Substitutions in a minibinder for a transposase IS200-like protein

The target is a transposase IS200-like domain-containing protein from the FCB group.

Target sequence: MRSRFKFVDLENQLYFMTFTVVANIPVFTSSGYMDIIIENFKFYRDNENLKIFYYVIMDNHIHLVGSHHDNIARIIQSLKKYTAKEILKLLETDSRQWILYLLKYFKKKYKKESTYQFWQEGSHPEMIFNLKILNQKANYIHQNPVKRGLVEEEQDWLYSSARNIHGLSNIFEVDQIEF

Starting binder sequence: MSLFDLLKNKGFDFLIKGGFSNKGKYNFLEQYLKILEKFLKEFPEDAESIIEELREEASVVKELIKEVKKRL

Computed backbone of the complex, before any changes:
Amino acid sequence: MRSRFKFVDLENQLYFMTFTVVANIPVFTSSGYMDIIIENFKFYRDNENLKIFYYVIMDNHIHLVGSHHDNIARIIQSLKKYTAKEILKLLETDSRQWILYLLKYFKKKYKKESTYQFWQEGSHPEMIFNLKILNQKANYIHQNPVKRGLVEEEQDWLYSSARNIHGLSNIFEVDQIEF
Amino acid sequence: MSLFDLLKNKGFDFLIKGGFSNKGKYNFLEQYLKILEKFLKEFPEDAESIIEELREEASVVKELIKEVKKRL
């Protein structure tokens, strides 16, 4: 009960966030689609003050632990909008018509301005209140590919901060949590 | 054609790069095929050209599974 306030020494509140593709469609099967995510992580880190401490990109969803000095919800909504736009353009270029059909078919009716819906709605950033929960979320993120039977060890997954933690080559330099 | 070329040409280049074991590649492709087959059962009837594209992708994934299985 008491140790919960040790977390308040962090510069900014930490959040666990999940982006899931509509209908769990497995879009992230080639590097072009993952690269859109990675390049947007870099852009938002460099230009919008988004901090990303842990991440994993799976075939149909993304998990993050991150922070923002002002409004994490606004920044994440912006990131989701921009990545969706770029991924939809690539899906059209690649003629992934059955995927585009499903993204149109499962679009929420109230989204009148768009033809497609890429990310599921209703997922909100979850506050991380203490170090125990932070460690649980990081482990959950890193073990995701292992639990799916895709790799033997967490650091084998290219699209994961597990590589950073294990000192291996990585595709995105994560931020370090400083207390 | 090598497994590498087949995976790359069929849009699964992350299976080459991602550190997958051969069992991991097999597991992913089986999971992916199950998703395609689920969509085929639930897809609206009036989208015949899209259903045919989905069937073709399932056929490609079945071929990839056979090739990966040879390496287990």

All structures here are modeled, so every effect on binding is a prediction rather than a measurement.

Q: In round 1, with the starting binder as the template, what do Y32→F and L54→R do?

A: The pair is predicted to be severely damaging, and the template stays. In binder helix 3, F32 lies against target P26 and T29 as the tyrosine does. In helix 4, R54 still meets target W98, but puts a charge where leucine offers a nonpolar surface, which may be costly. Binder G18 and Q31 also lose backbone hydrogen bonds to target L158 and R148, respectively.

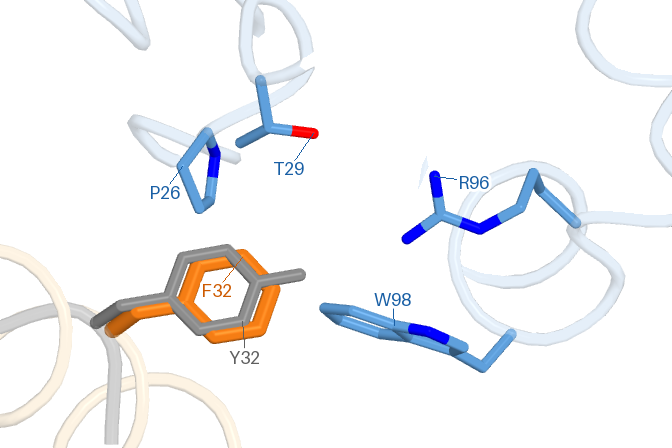
Y32→F is shown with target P26, T29, R96 and W98, with the old side chain gray, the new one orange and target residues blue. These views use one predicted model apiece and draw its polar contacts as dashes; the discussion ignores those that don't recur across predictions.

Q: How does round 2 fare with F12→R, K23→M and E53→R?

A: It ranks lower and is dropped. Binder loop position 12 and helix 4 position 53 largely withdraw from target T29 and Q97, respectively, while position 23 in helix 3 only grazes target G149 either way. Binder E57 loses its hydrogen bond to target W98. An arginine at 53 may be unwelcome so near the target's positive R96.

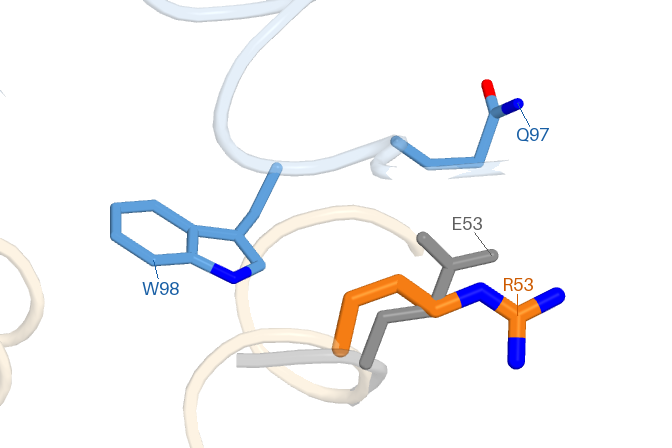
E53→R is shown with target Q97 and W98.

Q: Round 3 combines F12→Q, G24→D and F43→M. What follows?

A: The set is predicted to be tolerated, without gain, and the template stays. Binder Q12 hardly reaches target T29, so a ring here seems dispensable. In a binder loop, M43 keeps the phenylalanine's nonpolar contact with target Y101 and L102. In helix 3, D24 adds contact with target V151 and a hydrogen bond to the E152 backbone, perhaps offset by repulsion from target D156.

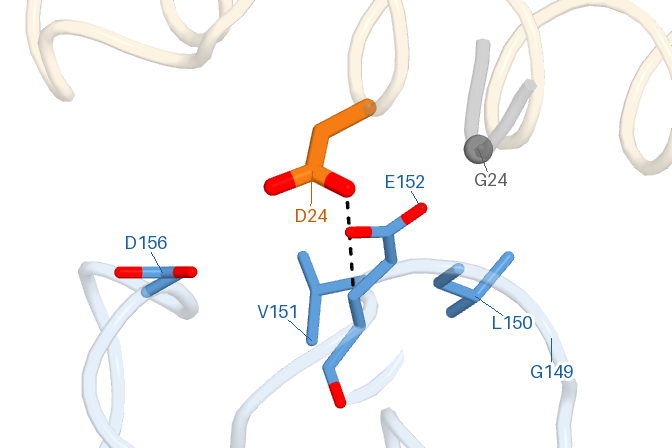
G24→D is shown with target G149, L150, V151, E152 and D156.

Q: What comes of G18→A and N22→D in round 4?

A: The pair is predicted to be advantageous and becomes the template. In binder helix 2, A18 keeps the backbone hydrogen bond to target L158, and its methyl group now rests against target W157 and Y159. Alanine also generally favors a helix more than glycine does. Position 22 in helix 3 has no lasting target contact before or after, so A18 is the likelier contributor, though it is not tested alone.

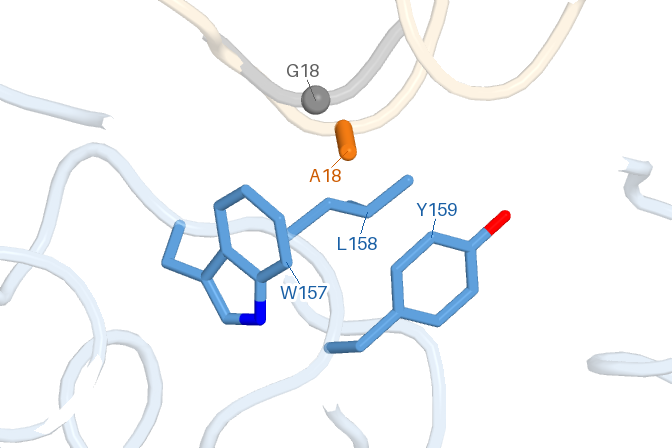
G18→A is shown with target W157, L158 and Y159.

Q: Round 5 tries K17→N, F20→K and E57→Y. How do they compare with the template?

A: This design is less likely to bind, by the model, and is set aside. Binder loop residue F20 covers target L150 and W157, whereas the charged K20 leaves that nonpolar patch. In helix 4, Y57 still touches target W98 but lacks the glutamate's hydrogen bond to it and salt bridge to target R96. Position 17 in helix 2 shifts from target S31 to L158. The losses at 20 and 57 are both plausible causes.

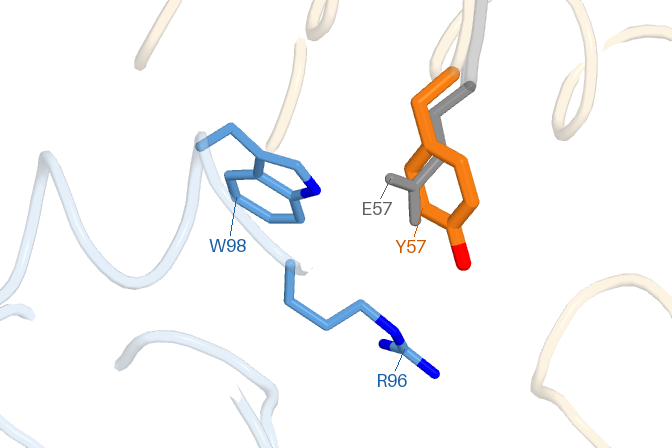
E57→Y is shown with target R96 and W98.

Q: What is the effect of F4→E, F14→I and F20→L in round 6?

A: The design ranks higher and takes over as the template. Binder L20 preserves contact with target L150 and W157, suggesting that nonpolar character matters more than a ring. In helix 2, I14 keeps the backbone hydrogen bond to target T29 and contact with T29 and M34, giving up target F28, D59 and W157 while adding S30. Position 4 in helix 1 has no persistent target contact, so glutamate may simply suit solvent better. The gain belongs to the three together.

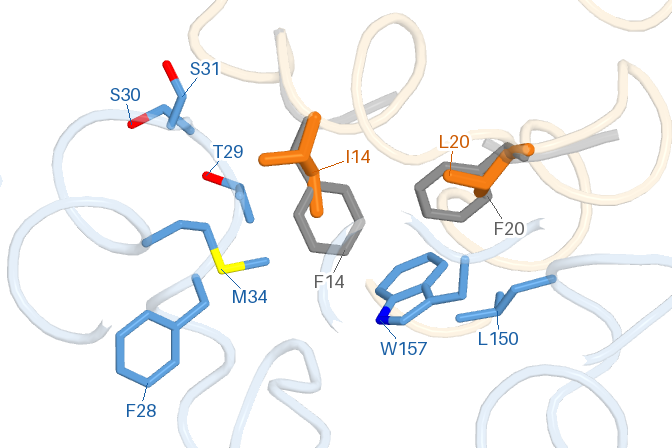
F14→I and F20→L are shown with target F28, T29, S30, S31, M34, L150 and W157.

Q: Round 7 brings K8→E, L54→M and E67→L. What happens?

A: They are predicted to be tolerated, leaving the template in place. Binder positions 8, in helix 1, and 67, in helix 4, remain off the interface. M54 lies against target W98 as leucine does, consistent with methionine being a similarly sized nonpolar stand-in.

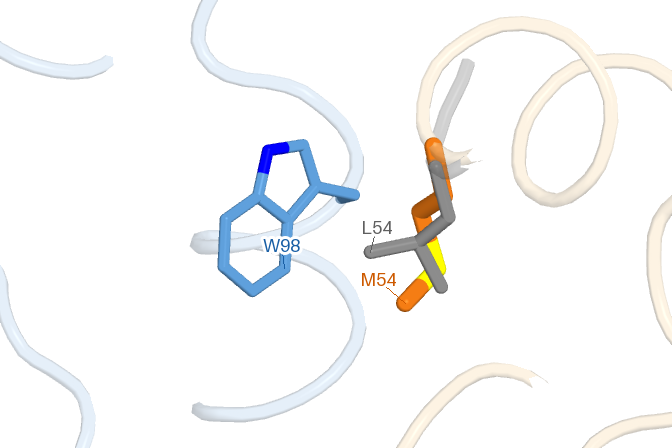
L54→M is shown with target W98.

Q: Where do A47→N, I51→V and L54→M place the design in round 8?

A: It ranks about level with the template, which is kept. Binder loop position 47 touches target Y101 as either alanine or asparagine, so this spot appears to accept a modest polar group. Position 51 in helix 4 makes no lasting target contact, and M54 again maintains contact with target W98.

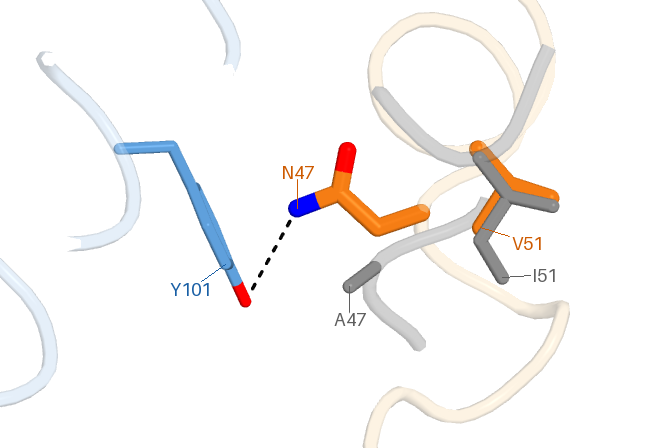
A47→N and I51→V are shown with target Y101.

Q: What does the model make of S21→K and Y32→H in round 9?

A: Binding is predicted to be about as likely as before, and neither substitution is retained. Binder loop position 21 gives up only a glancing contact with target L150. In this template, Y32 touches target P26 and T29 and hydrogen-bonds to target R96. The smaller H32 keeps only P26, suggesting that a ring against the proline can suffice.

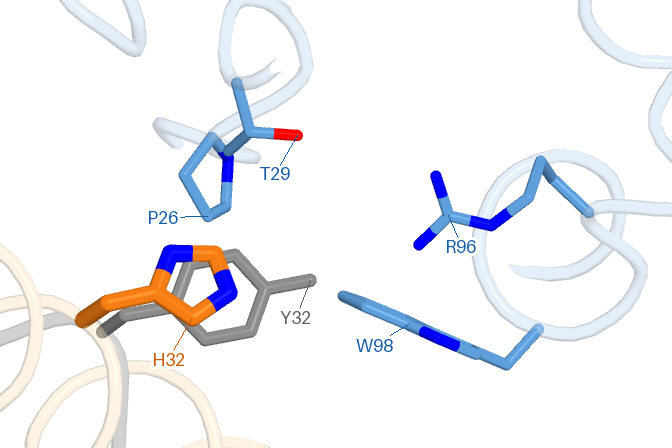
Y32→H is shown with target P26, T29, R96 and W98.

Q: Round 10 introduces I14→E, A47→L and E57→F. What is the result?

A: The design ranks far lower and is discarded. Binder E14 keeps the isoleucine's contacts and adds hydrogen bonds to target Y159 and the S31 backbone, but these may not repay the cost of placing a charge against target M34. L47 still meets target Y101, while binder F43 shifts from target Y101 and L102 to Y105 and F106. F57 touches target W98 but cannot form the glutamate's polar bonds to W98 and R96. Any of the three could contribute.

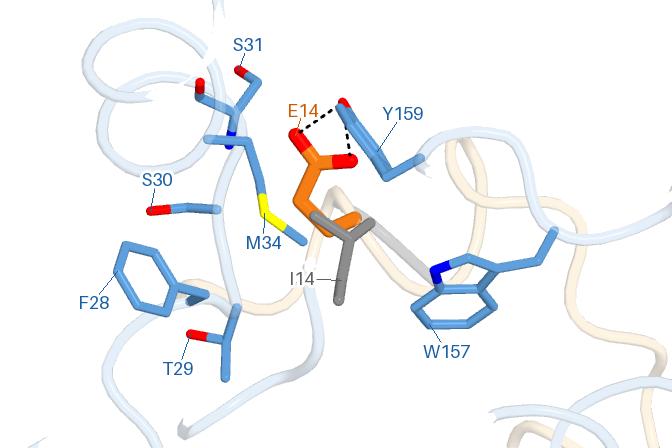
I14→E is shown with target F28, T29, S30, S31, M34, W157 and Y159.

Q: How do D46→I and L54→M perform in round 11?

A: The pair is predicted to be tolerated, and the template is unchanged. Binder loop position 46 gains contact with target Y101, but binder A47 and F43 lose theirs, so this looks like an exchange. F43 moves to target Y105 and F106, as in round 10, so that shift alone is unlikely to explain the earlier drop. M54 stays on target W98.

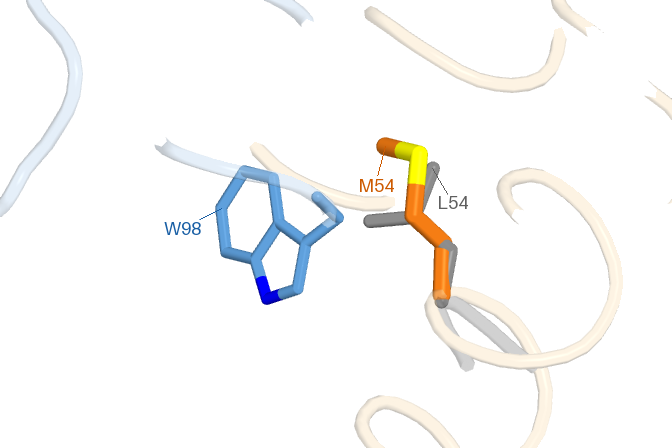
L54→M is shown with target W98.

Q: What do K23→R and L54→M bring in round 12?

A: The ranking hardly moves, and the template stays. Binder R23 keeps the lysine's positive charge and its faint contact with target G149. M54 again takes over the leucine's place on target W98, so both substitutions conserve chemistry and contacts.

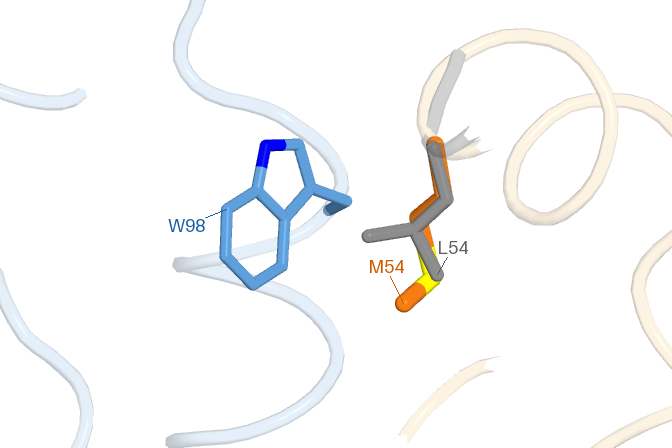
L54→M is shown with target W98.

Q: Round 13 tests L6→K and E42→Q. What is the outcome?

A: Both together are predicted to be tolerated, but are not carried forward. Binder position 6 in helix 1 has no regular target contact in either form. In helix 3, the uncharged Q42 merely brushes target F106, probably too lightly to matter.

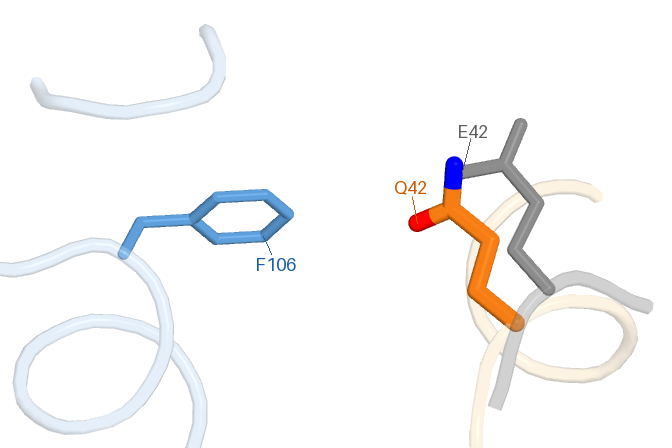
E42→Q is shown with target F106.

Q: What happens when round 14 joins Y32→H, L54→M and E67→L?

A: The design is about as likely to bind as the template, by the model, and does not replace it. Binder H32 again holds target P26 while releasing T29 and R96, M54 covers target W98, and L67 stays off the interface. Combining these substitutions reveals no added benefit.

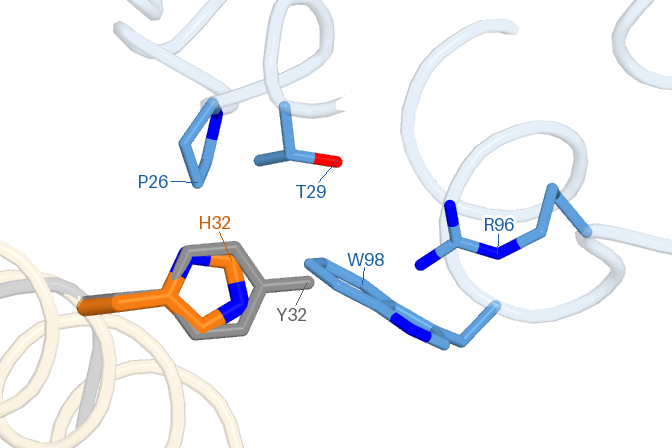
Y32→H is shown with target P26, T29, R96 and W98.

Q: How does round 15 turn out with F28→L and L54→E?

A: The pair is predicted to be damaging and is dropped. In binder helix 3, L28 keeps target D59 and L150 but loses the phenylalanine's contact with T29. E54 still touches target W98, though a carboxylate is probably a poor partner for that ring's nonpolar surface. Binder F39 also leaves target I25 and W98 and picks up F106. The effects of the two substitutions cannot be separated.

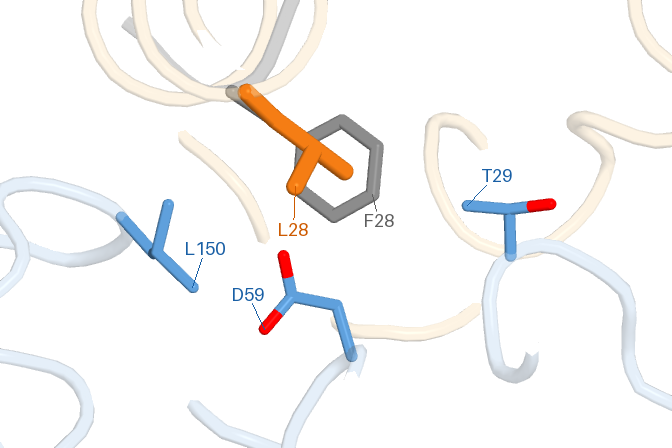
F28→L is shown with target T29, D59 and L150.

Q: Round 16 applies N27→S, E53→D and L54→V. Where does it rank?

A: It ranks lower, so the template remains. In binder helix 3, position 27 moves its hydrogen bond from the backbone of target G149 to that of R148. The template's E53 lies against target Q97 and W98 and hydrogen-bonds to their backbone, whereas the shorter D53 only skims Q97. V54 still meets W98, but may cover it less well than leucine or methionine.

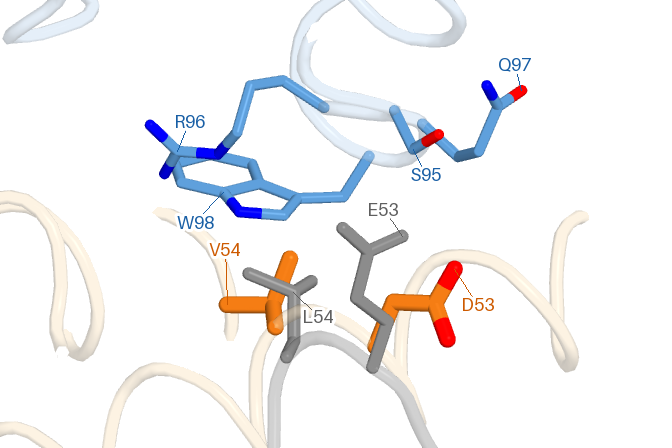
E53→D and L54→V are shown with target S95, R96, Q97 and W98.

Q: What do K17→E and E53→A do in round 17?

A: They are predicted to be tolerated, and the template stands. Binder E17 loses the lysine's hydrogen bond to target S31. A53 retains contact with target W98 but has no hydrogen bonds to the target, and binder E57 loses its salt bridge to target R96. These polar bonds therefore seem dispensable here, perhaps offset by new aromatic contacts such as binder Y32 with target W98. Losing the E53 hydrogen bonds is thus unlikely to explain round 16 by itself.

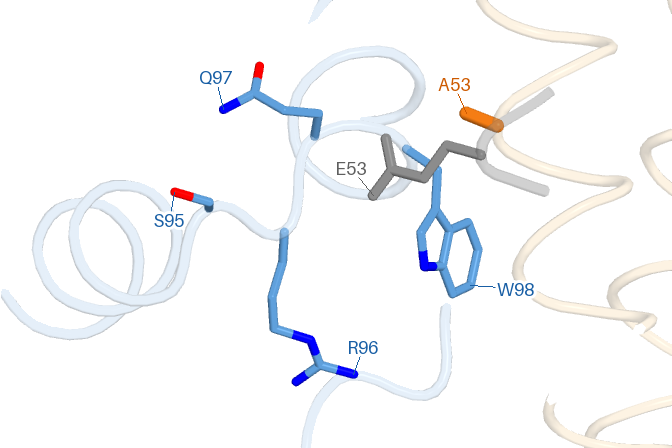
E53→A is shown with target S95, R96, Q97 and W98.

The best design overall comes from round 6 and carries F4→E, F14→I, G18→A, F20→L and N22→D. It ranks higher than the starting binder, and its interface is predicted with confidence.

Final binder sequence: MSLEDLLKNKGFDILIKAGLSDKGKYNFLEQYLKILEKFLKEFPEDAESIIEELREEASVVKELIKEVKKRL

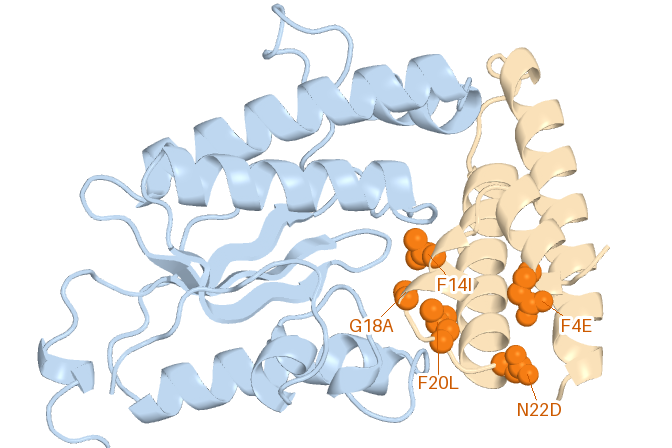
The final complex is shown with the target pale blue, the binder pale orange and the side chains that differ from the start as orange spheres.

The predictions favor a binder that covers two largely nonpolar regions of this target. At the first, they favor isoleucine at binder 14 against target T29 and M34, alanine at 18 against target W157 and Y159, and leucine at 20 against target L150 and W157. Binder F28 spans target T29 and L150, while N27 and Q31 hydrogen-bond to target G149 and R148.

At the second, around target P26, W98 and Y101, they favor tyrosine or histidine at binder 32, leucine or methionine at 54, and glutamate at 57 near target R96. Binder I35, L36, F39 and I50 also line this surface, but are never varied. Position 43 accepts phenylalanine or methionine, and 53 accepts glutamate or alanine.

The predictions argue against charges at binder 14, 20 and 54, valine at 54, arginine or aspartate at 53, and aromatic rings at 57. Each warning comes from combined substitutions, so none establishes a single cause.